Interviewer: What is the target, and where does the binder sit on it?

Designer: It is a CAAX prenyl protease 2/Lysostaphin resistance protein A-like domain-containing protein from Desulfovibrionaceae, possibly just one domain of it. The site spans helices and loops rich in basic and aromatic side chains. All structures and binding outcomes here are computed, not measured.

Interviewer: The target sequence is: MVYDFFVNRILKGIWHQLKWGVYSFTDPIFYLFLSLGFVGLYVPSPDLQLPLALLLGKAFIEELFFRFLLQEGLDRFFHYGYRFGPLSLANILASLTFSCMHLINQPLNWAVLTFIPSLAFGFIWQRYRSVVPGTIIHFAYNAFLFYQFM

The starting design, an 80-residue minibinder, is: MSDEDVYREVLERARAALDAGDGDPDEVLARALREAGVPLDDDERAFSLVEAVFDDYLLFGVSAEDAARNLANTMDYRRR

Modelled complex:
């Protein structure tokens, strides 16, 4: 009885992730944010090339942690009550954390540059409440950056 | 009546109906919204947000007061 109710609510949550993820593909805003990745073609490539499958997996894990867990948890802690234009306080804090984690193995100027894309991924989470569109955009941004001089 | 008060009543009525076996979670929630004068039958995205907050209240120990605040703030942002 309790297992069935709990499992059904979890499955519905997964269904909403997929449903609103697919919905985002009908929204011009998704394609606008996807197209902003072309700016990465004019930024110097890092020296290291990664397989596309690893870039996709990295994007998914990072969005799962920074959006589904961290940003959403912070939003719930703040009761969704603090906004700075289109950006929630939770998005800003999650994006600061994202940039700080990049300081572990990146120069300061590069880590600071990750802040802006992270705000965009957080906005996509705010808009769709699904990790799917953000993962795709995040992957595309990384793919443009790592393959622009192939 | 404040938006928080409206949504608190929605959550509490929906829970009471669910506990009484008077529908599944979606049915009781949609009915409570209609009875409170804030129907979401035509706004599937807004309804899914209300469902998520209802789950916090039902399953994860969030008080009716905190859940209502979360809903009120979420719906206020959508209206702007």
């Amino acid at each position: 009885m309790v297992y069935d109710f709990f499992v059904n609510r979890i499955l519905k949550g997964i269904w909403h992730q997929l449903k609103w993820g697919v919905y985002s593909f009908t929204d011009p805003i998704f394609y606008l944010f996807l197209s902003l990745g072309f700016v990465g073609l004019y930024v110097p490539s890092p020296d290291l090339q990664l397989p596309l499958a690893l870039l996709l997996g990295k994007a998914f894990i990072e969005e799962l942690f920074f959006r589904f867990l961290l940003q959403e948890g912070l939003d719930r802690f703040f009761h969704y009550g603090y906004r700075f234009g289109p950006l929630s306080l939770a998005n800003i804090l999650a994006s600061l954390t994202f940039s700080c984690m990049h300081l572990i193995n990146q120069p300061l100027n590069w880590a600071v540059l990750t802040f802006i894309p992270s705000l965009a991924f957080g906005f996509i989470w705010q808009r769709y409440r699904s990790v799917v569109p953000g993962t795709i955009i995040h992957f595309a941004y990384n793919a443009f950056l790592f393959y622009q001089f192939m | 009546m404040s938006d928080e008060d409206v949504y608190r009543e929605v959550l509490e009525r929906a829970r009471a109906a669910l506990d009484a076996g008077d529908g599944d979670p979606d049915e009781v929630l949609a009915r409570a919204l209609r009875e409170a004068g804030v129907p979401l039958d035509d706004d599937e995205r807004a309804f899914s947000l209300v469902e998520a907050v209802f789950d916090d209240y039902l399953l994860f120990g969030v008080s009716a007061e905190d859940a209502a605040r979360n809903l009120a703030n979420t719906m206020d942002y959508r209206r702007r």

Is binding tighter or looser after the binder edits L59R and D66E?

Designer: Far looser, by prediction. L59 in helix 3 originally rests against target F5 and R9, and D66 in helix 4 against target H79. The variant has no reliable pose. Arginine beside target R9 may be repelled, but neither edit is isolated.

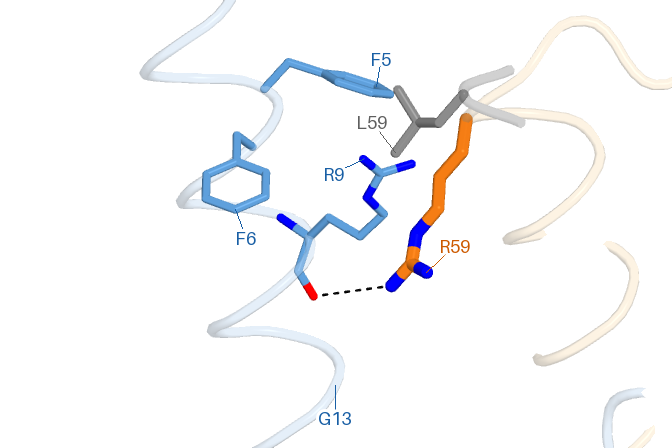
L59R near target F5, F6 and R9, with the old side chain gray, the new one orange and target residues blue. Dashes in these pictures mark polar contacts in a single prediction; the text follows the consensus of the predictions, so the two can differ.

Interviewer: Do E44Y and E51Q make a weaker binder?

Designer: Yes, much weaker in the prediction. In helix 3, E44 forms a salt bridge with target K19, and E51 with target R9 and K12. Removing both charges may explain why the variant cannot be placed confidently.

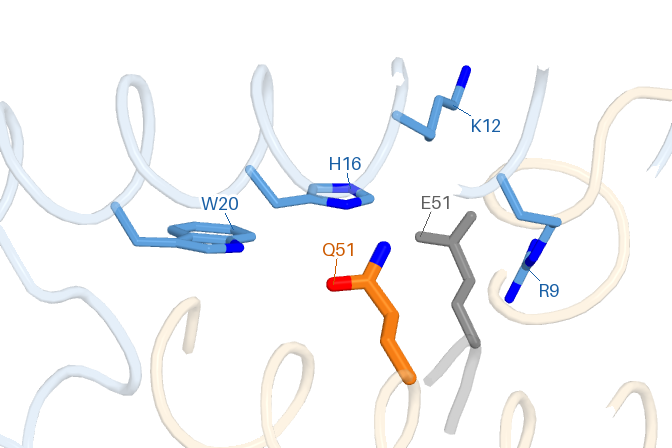
E51Q beside target R9, K12, H16 and W20.

Interviewer: How do E51Y and Y77R affect the bound state?

Designer: It is predicted to be destabilised. Y51 trades two salt bridges for contact with target H16. In helix 4, R77 hydrogen-bonds to the target backbone at Y80 instead of P86, and brings positive charge near target R129. Either edit could be costly.

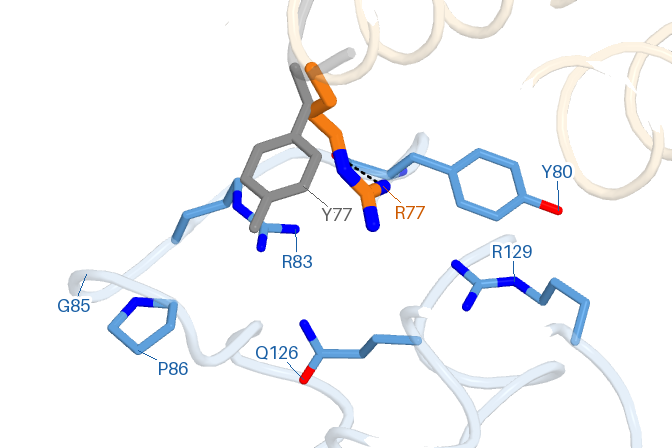
Y77R among target Y80, R83, P86 and R129.

Interviewer: Tighter or looser after R45L?

Designer: Looser, as modelled. This helix 3 position still touches target W20, but leucine cannot make arginine's hydrogen bond to the backbone of target R127, which probably accounts for the loss.

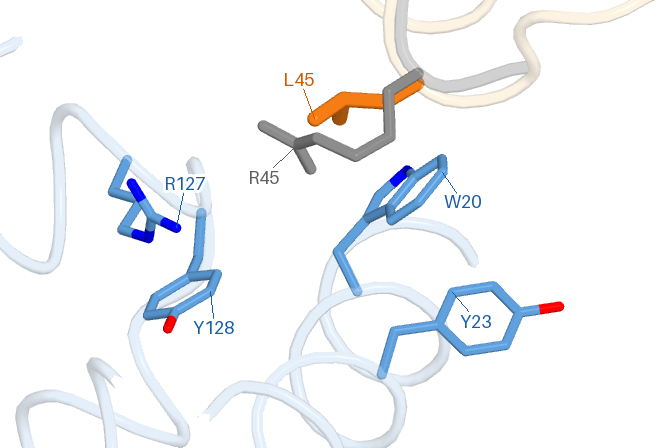
R45L with target W20, Y23, R127 and Y128.

Interviewer: Does pairing R45L with L59W weaken binding?

Designer: Yes, predicted binding falls sharply, leaving no trustworthy pose. R45L alone costs less, so tryptophan may be too bulky for leucine's place against target F5 and R9.

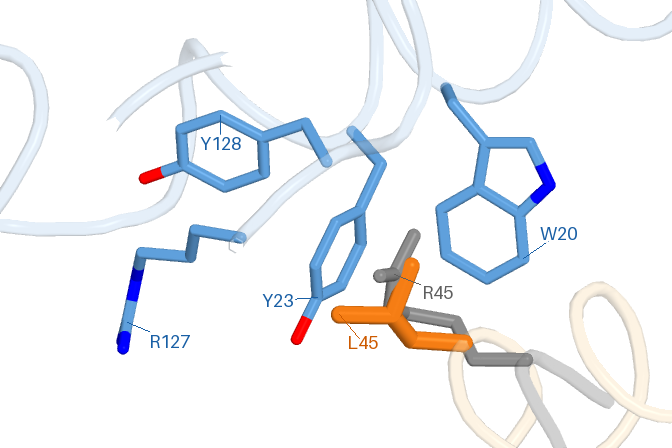
R45L near target W20, Y23, R127 and Y128.

Interviewer: What does R78Y do to the bound state?

Designer: The modelled complex is stabilised, and R78Y enters the baseline. Neither side chain at this helix 4 position touches the target steadily, so direct contacts don't explain it. Elsewhere, binder E51 gains packing against target K12, and binder Y77 a hydrogen bond to target Q126. Shedding positive charge may suit this basic site.

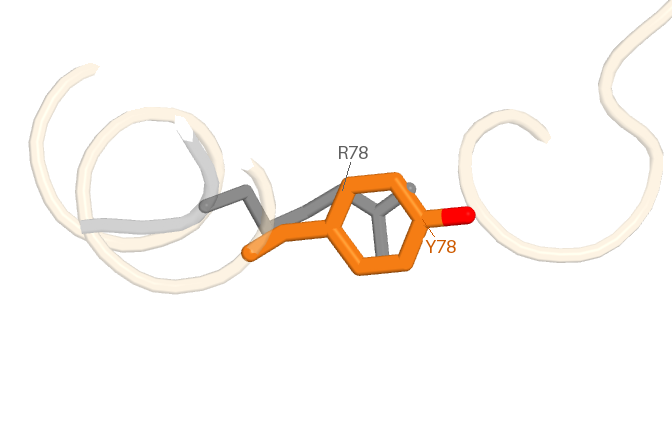
R78Y, with no target residue near enough to draw.

Interviewer: Tighter or looser with N70D and N73E?

Designer: Much looser, the prediction says, with no dependable pose. Both helix 4 asparagines hydrogen-bond to target H79, N73 through the target backbone. Acids cannot donate hydrogen bonds as amides do, which may matter along this loop.

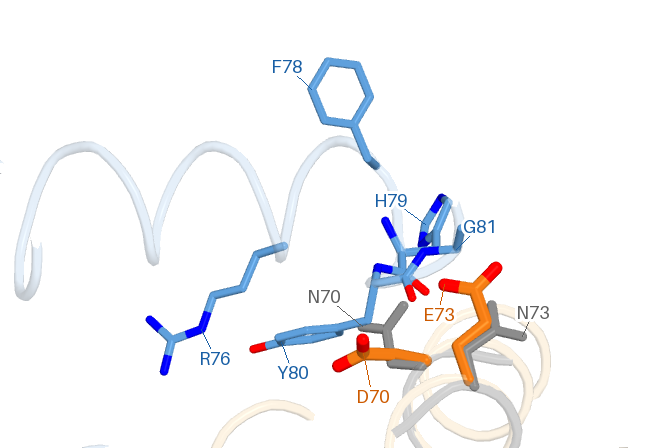
N70D and N73E laid onto the earlier pose, near target H79, Y80 and G81.

Interviewer: Is the binder weaker with E51H?

Designer: Yes, it is expected to be weaker. Histidine hydrogen-bonds to target R9, whereas glutamate forms salt bridges with both R9 and K12. That basic pair seems to want a negative partner.

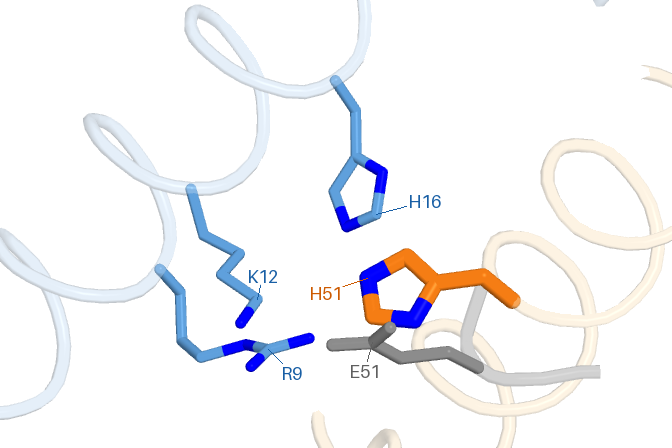
E51H beside target R9, K12 and H16.

Interviewer: How does the bound state respond to L59I?

Designer: It is destabilised in the prediction. Isoleucine still meets target F5, F6 and R9, but binder F60 loses its packing against target F6, as does binder E51 against target K12. Branching nearer the backbone may disturb the fit.

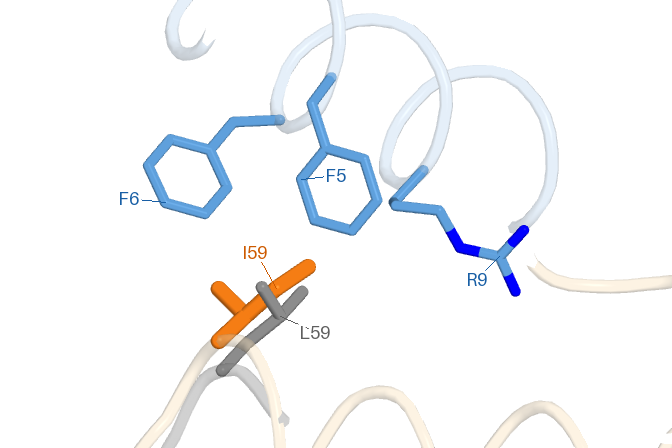
L59I against target F5, F6 and R9.

Interviewer: Tighter or looser after D56Y and Y77F?

Designer: Predicted binding is looser. In helix 3, Y56 merely leans on target R76, where aspartate makes a salt bridge. F77 keeps its packing but loses hydrogen bonds to target Q126 and the P86 backbone. Either polar loss could be responsible.

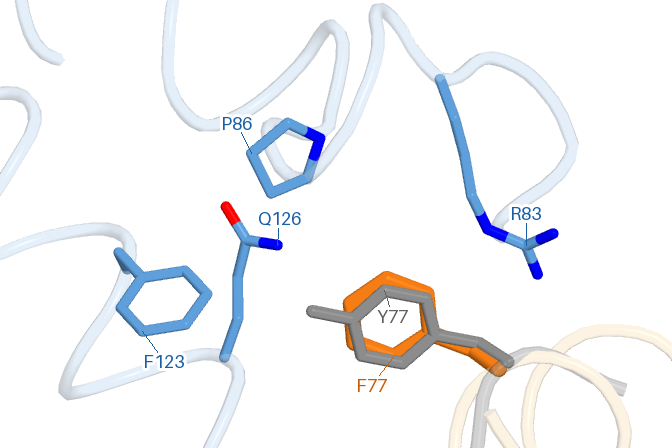
Y77F among target R83, P86, F123 and Q126.

Interviewer: Do D55N and N70D weaken binding?

Designer: No, it is predicted to be about equivalent, so the baseline stays. In helix 3, N55 replaces a salt bridge to target R9 with a hydrogen bond, while D70 keeps the contacts with target H79 and Y80. That suggests the earlier round with N70D suffers from N73E or the two acids together.

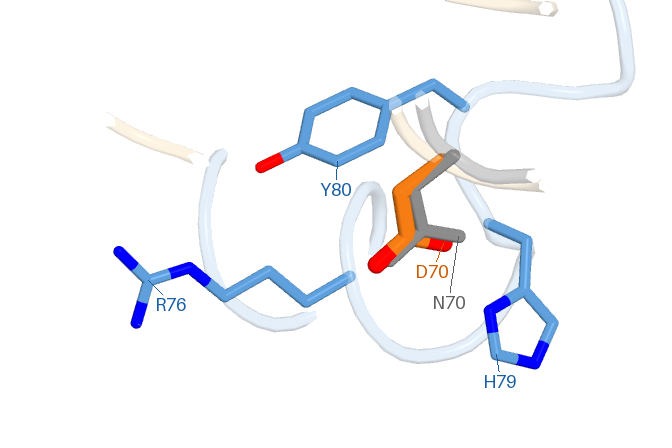
N70D near target R76, H79 and Y80.

Interviewer: What is the impact of R69K and N73M on the bound state?

Designer: It is strongly destabilised, as computed. K69 in helix 4 still touches target H79, but M73 loses the hydrogen bond to that residue's backbone, and binder Y77 loses its bonds to target P86 and Q126. I suspect the missing amide, though the edits aren't separated.

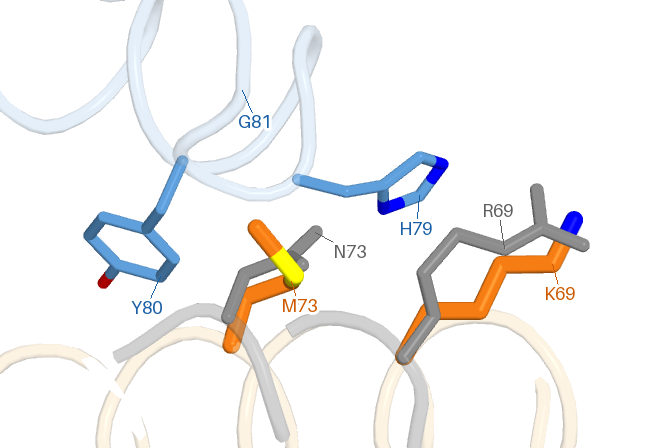
R69K and N73M beside target H79, Y80 and G81.

Interviewer: Tighter or looser after T74L?

Designer: Neither, really, in the prediction, so it isn't kept. Leucine in helix 4 settles against target Y80, which threonine only grazes. However, binder Y77 loses its hydrogen bond to the target P86 backbone, so gains and losses may cancel.

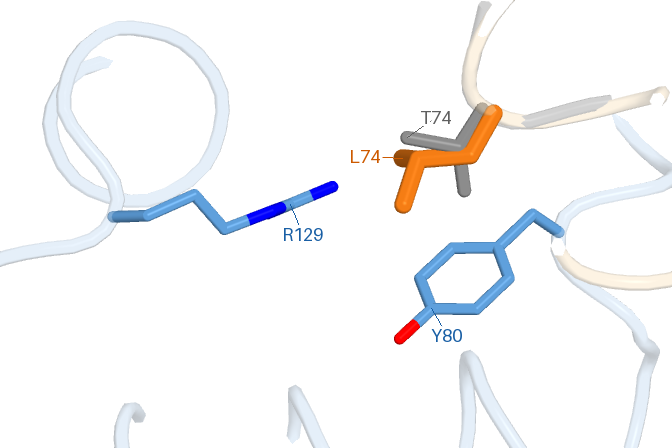
T74L with target Y80 and R129.

Interviewer: Do L59I and N70Q together make a weaker binder?

Designer: A stronger one, in fact, by prediction, and both edits join the baseline. The pose shifts: I59 leaves target F5 but keeps F6 and R9, while Q70 leaves target H79 but keeps Y80. Binder E44 moves from target K19 and W20 to Y23, and binder R45 gains a hydrogen bond to target T26. Since L59I alone hurts, the longer glutamine probably favors this new seating, though it may need isoleucine alongside.

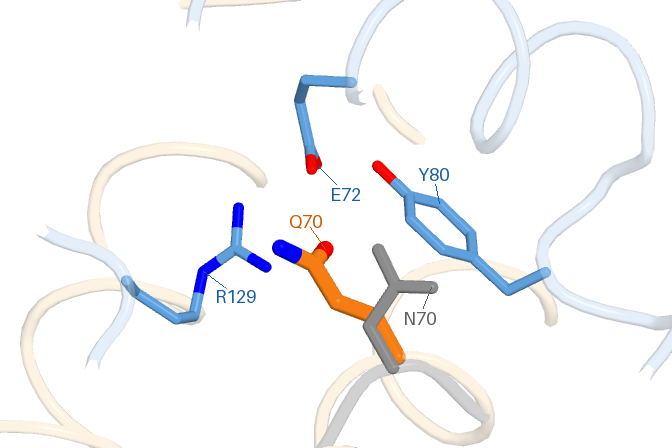
N70Q, with the old binder laid onto the new pose, near target E72, Y80 and R129.

Interviewer: How would you characterise the bound state with D66E and R69D?

Designer: Greatly destabilised in the model, with no reliable placement. In the baseline, both helix 4 residues hydrogen-bond to target H79 and lie against Y80. Lengthening one while shortening the other and reversing its charge may break that hold.

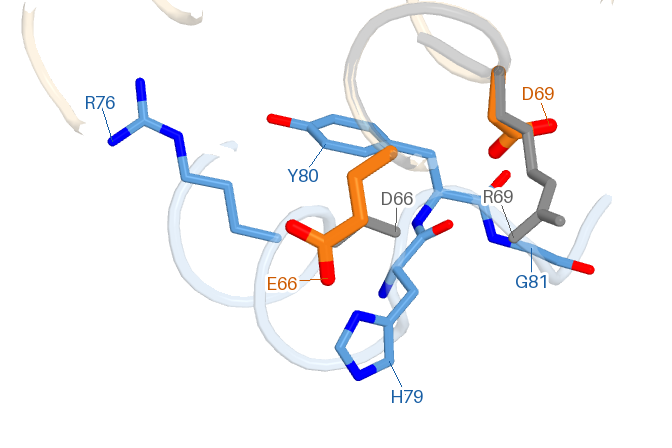
D66E and R69D laid onto the earlier pose, beside target R76, H79 and Y80.

Interviewer: Tighter or looser after F60Y and D66I?

Designer: Far looser is the prediction, and the pose is uncertain. F60, in a binder loop, only brushes target R76. Isoleucine cannot make D66's hydrogen bond to target H79, making it the likelier cause, though that is unproven.

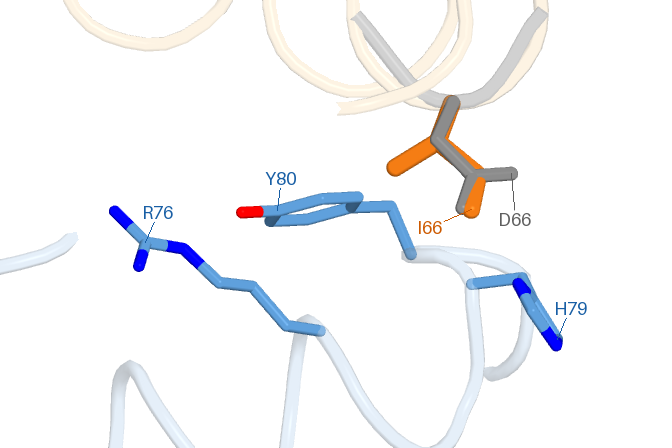
D66I laid onto the earlier pose, near target R76, H79 and Y80.

Interviewer: Is binding weaker with T74V and R79M?

Designer: Yes, predicted to be far weaker, without a convincing pose. In helix 4, T74 rests on target R129, while R79 scarcely reaches target R127. Both edits remove polar groups, but these modest contacts don't explain so large a drop.

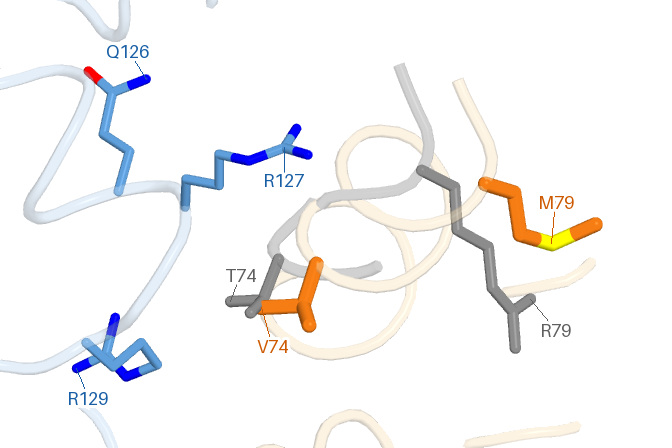
T74V and R79M laid onto the earlier pose, by target Q126, R127 and R129.

Interviewer: Which design is best overall?

Designer: The one carrying L59I, N70Q and R78Y. Its predicted binding is far better than the starting design's, and its interface is modelled with confidence.

Its sequence is: MSDEDVYREVLERARAALDAGDGDPDEVLARALREAGVPLDDDERAFSLVEAVFDDYLIFGVSAEDAARQLANTMDYYRR

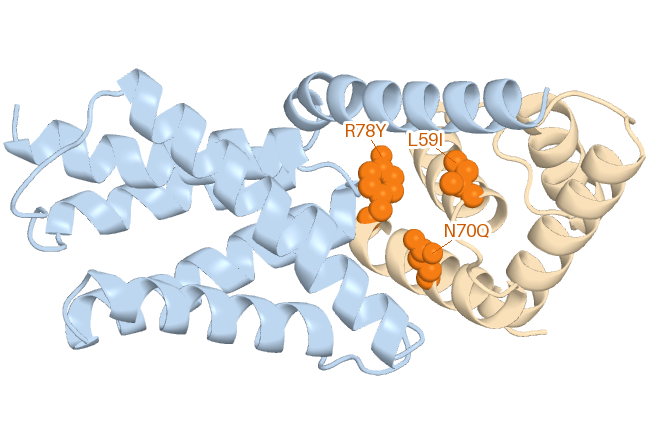
The final complex, with the target pale blue, the binder pale orange and the side chains changed by L59I, N70Q and R78Y as orange spheres.

Interviewer: So what does this target want from a binder?

Designer: The predictions favor acids facing its basic residues. In the final pose, binder D26 and E51 pair with target K12, D55 with target R9, D56 with target R129, and D76 with target R83. The evidence is clearest for E51, while D55 seems more forgiving. Helix 3 also favors arginine at 45, which both packs and hydrogen-bonds, and a moderately sized aliphatic residue at 59, with isoleucine favored only alongside Q70.

On helix 4, the predictions favor polar residues along the target's H79 to R83 loop, namely binder D66, R69, Q70 and N73. Tyrosines suit binder positions 77 and 78, where Y77 ends up hydrogen-bonding to target R83 and Y78 lies against target W20 and R127.

Avoid removing the charge at binder position 51 or putting leucine at 45. With less certainty, because those edits come in pairs, avoid bulky or positive residues at 59 and replacements for D56, D66, R69, N73 or Y77.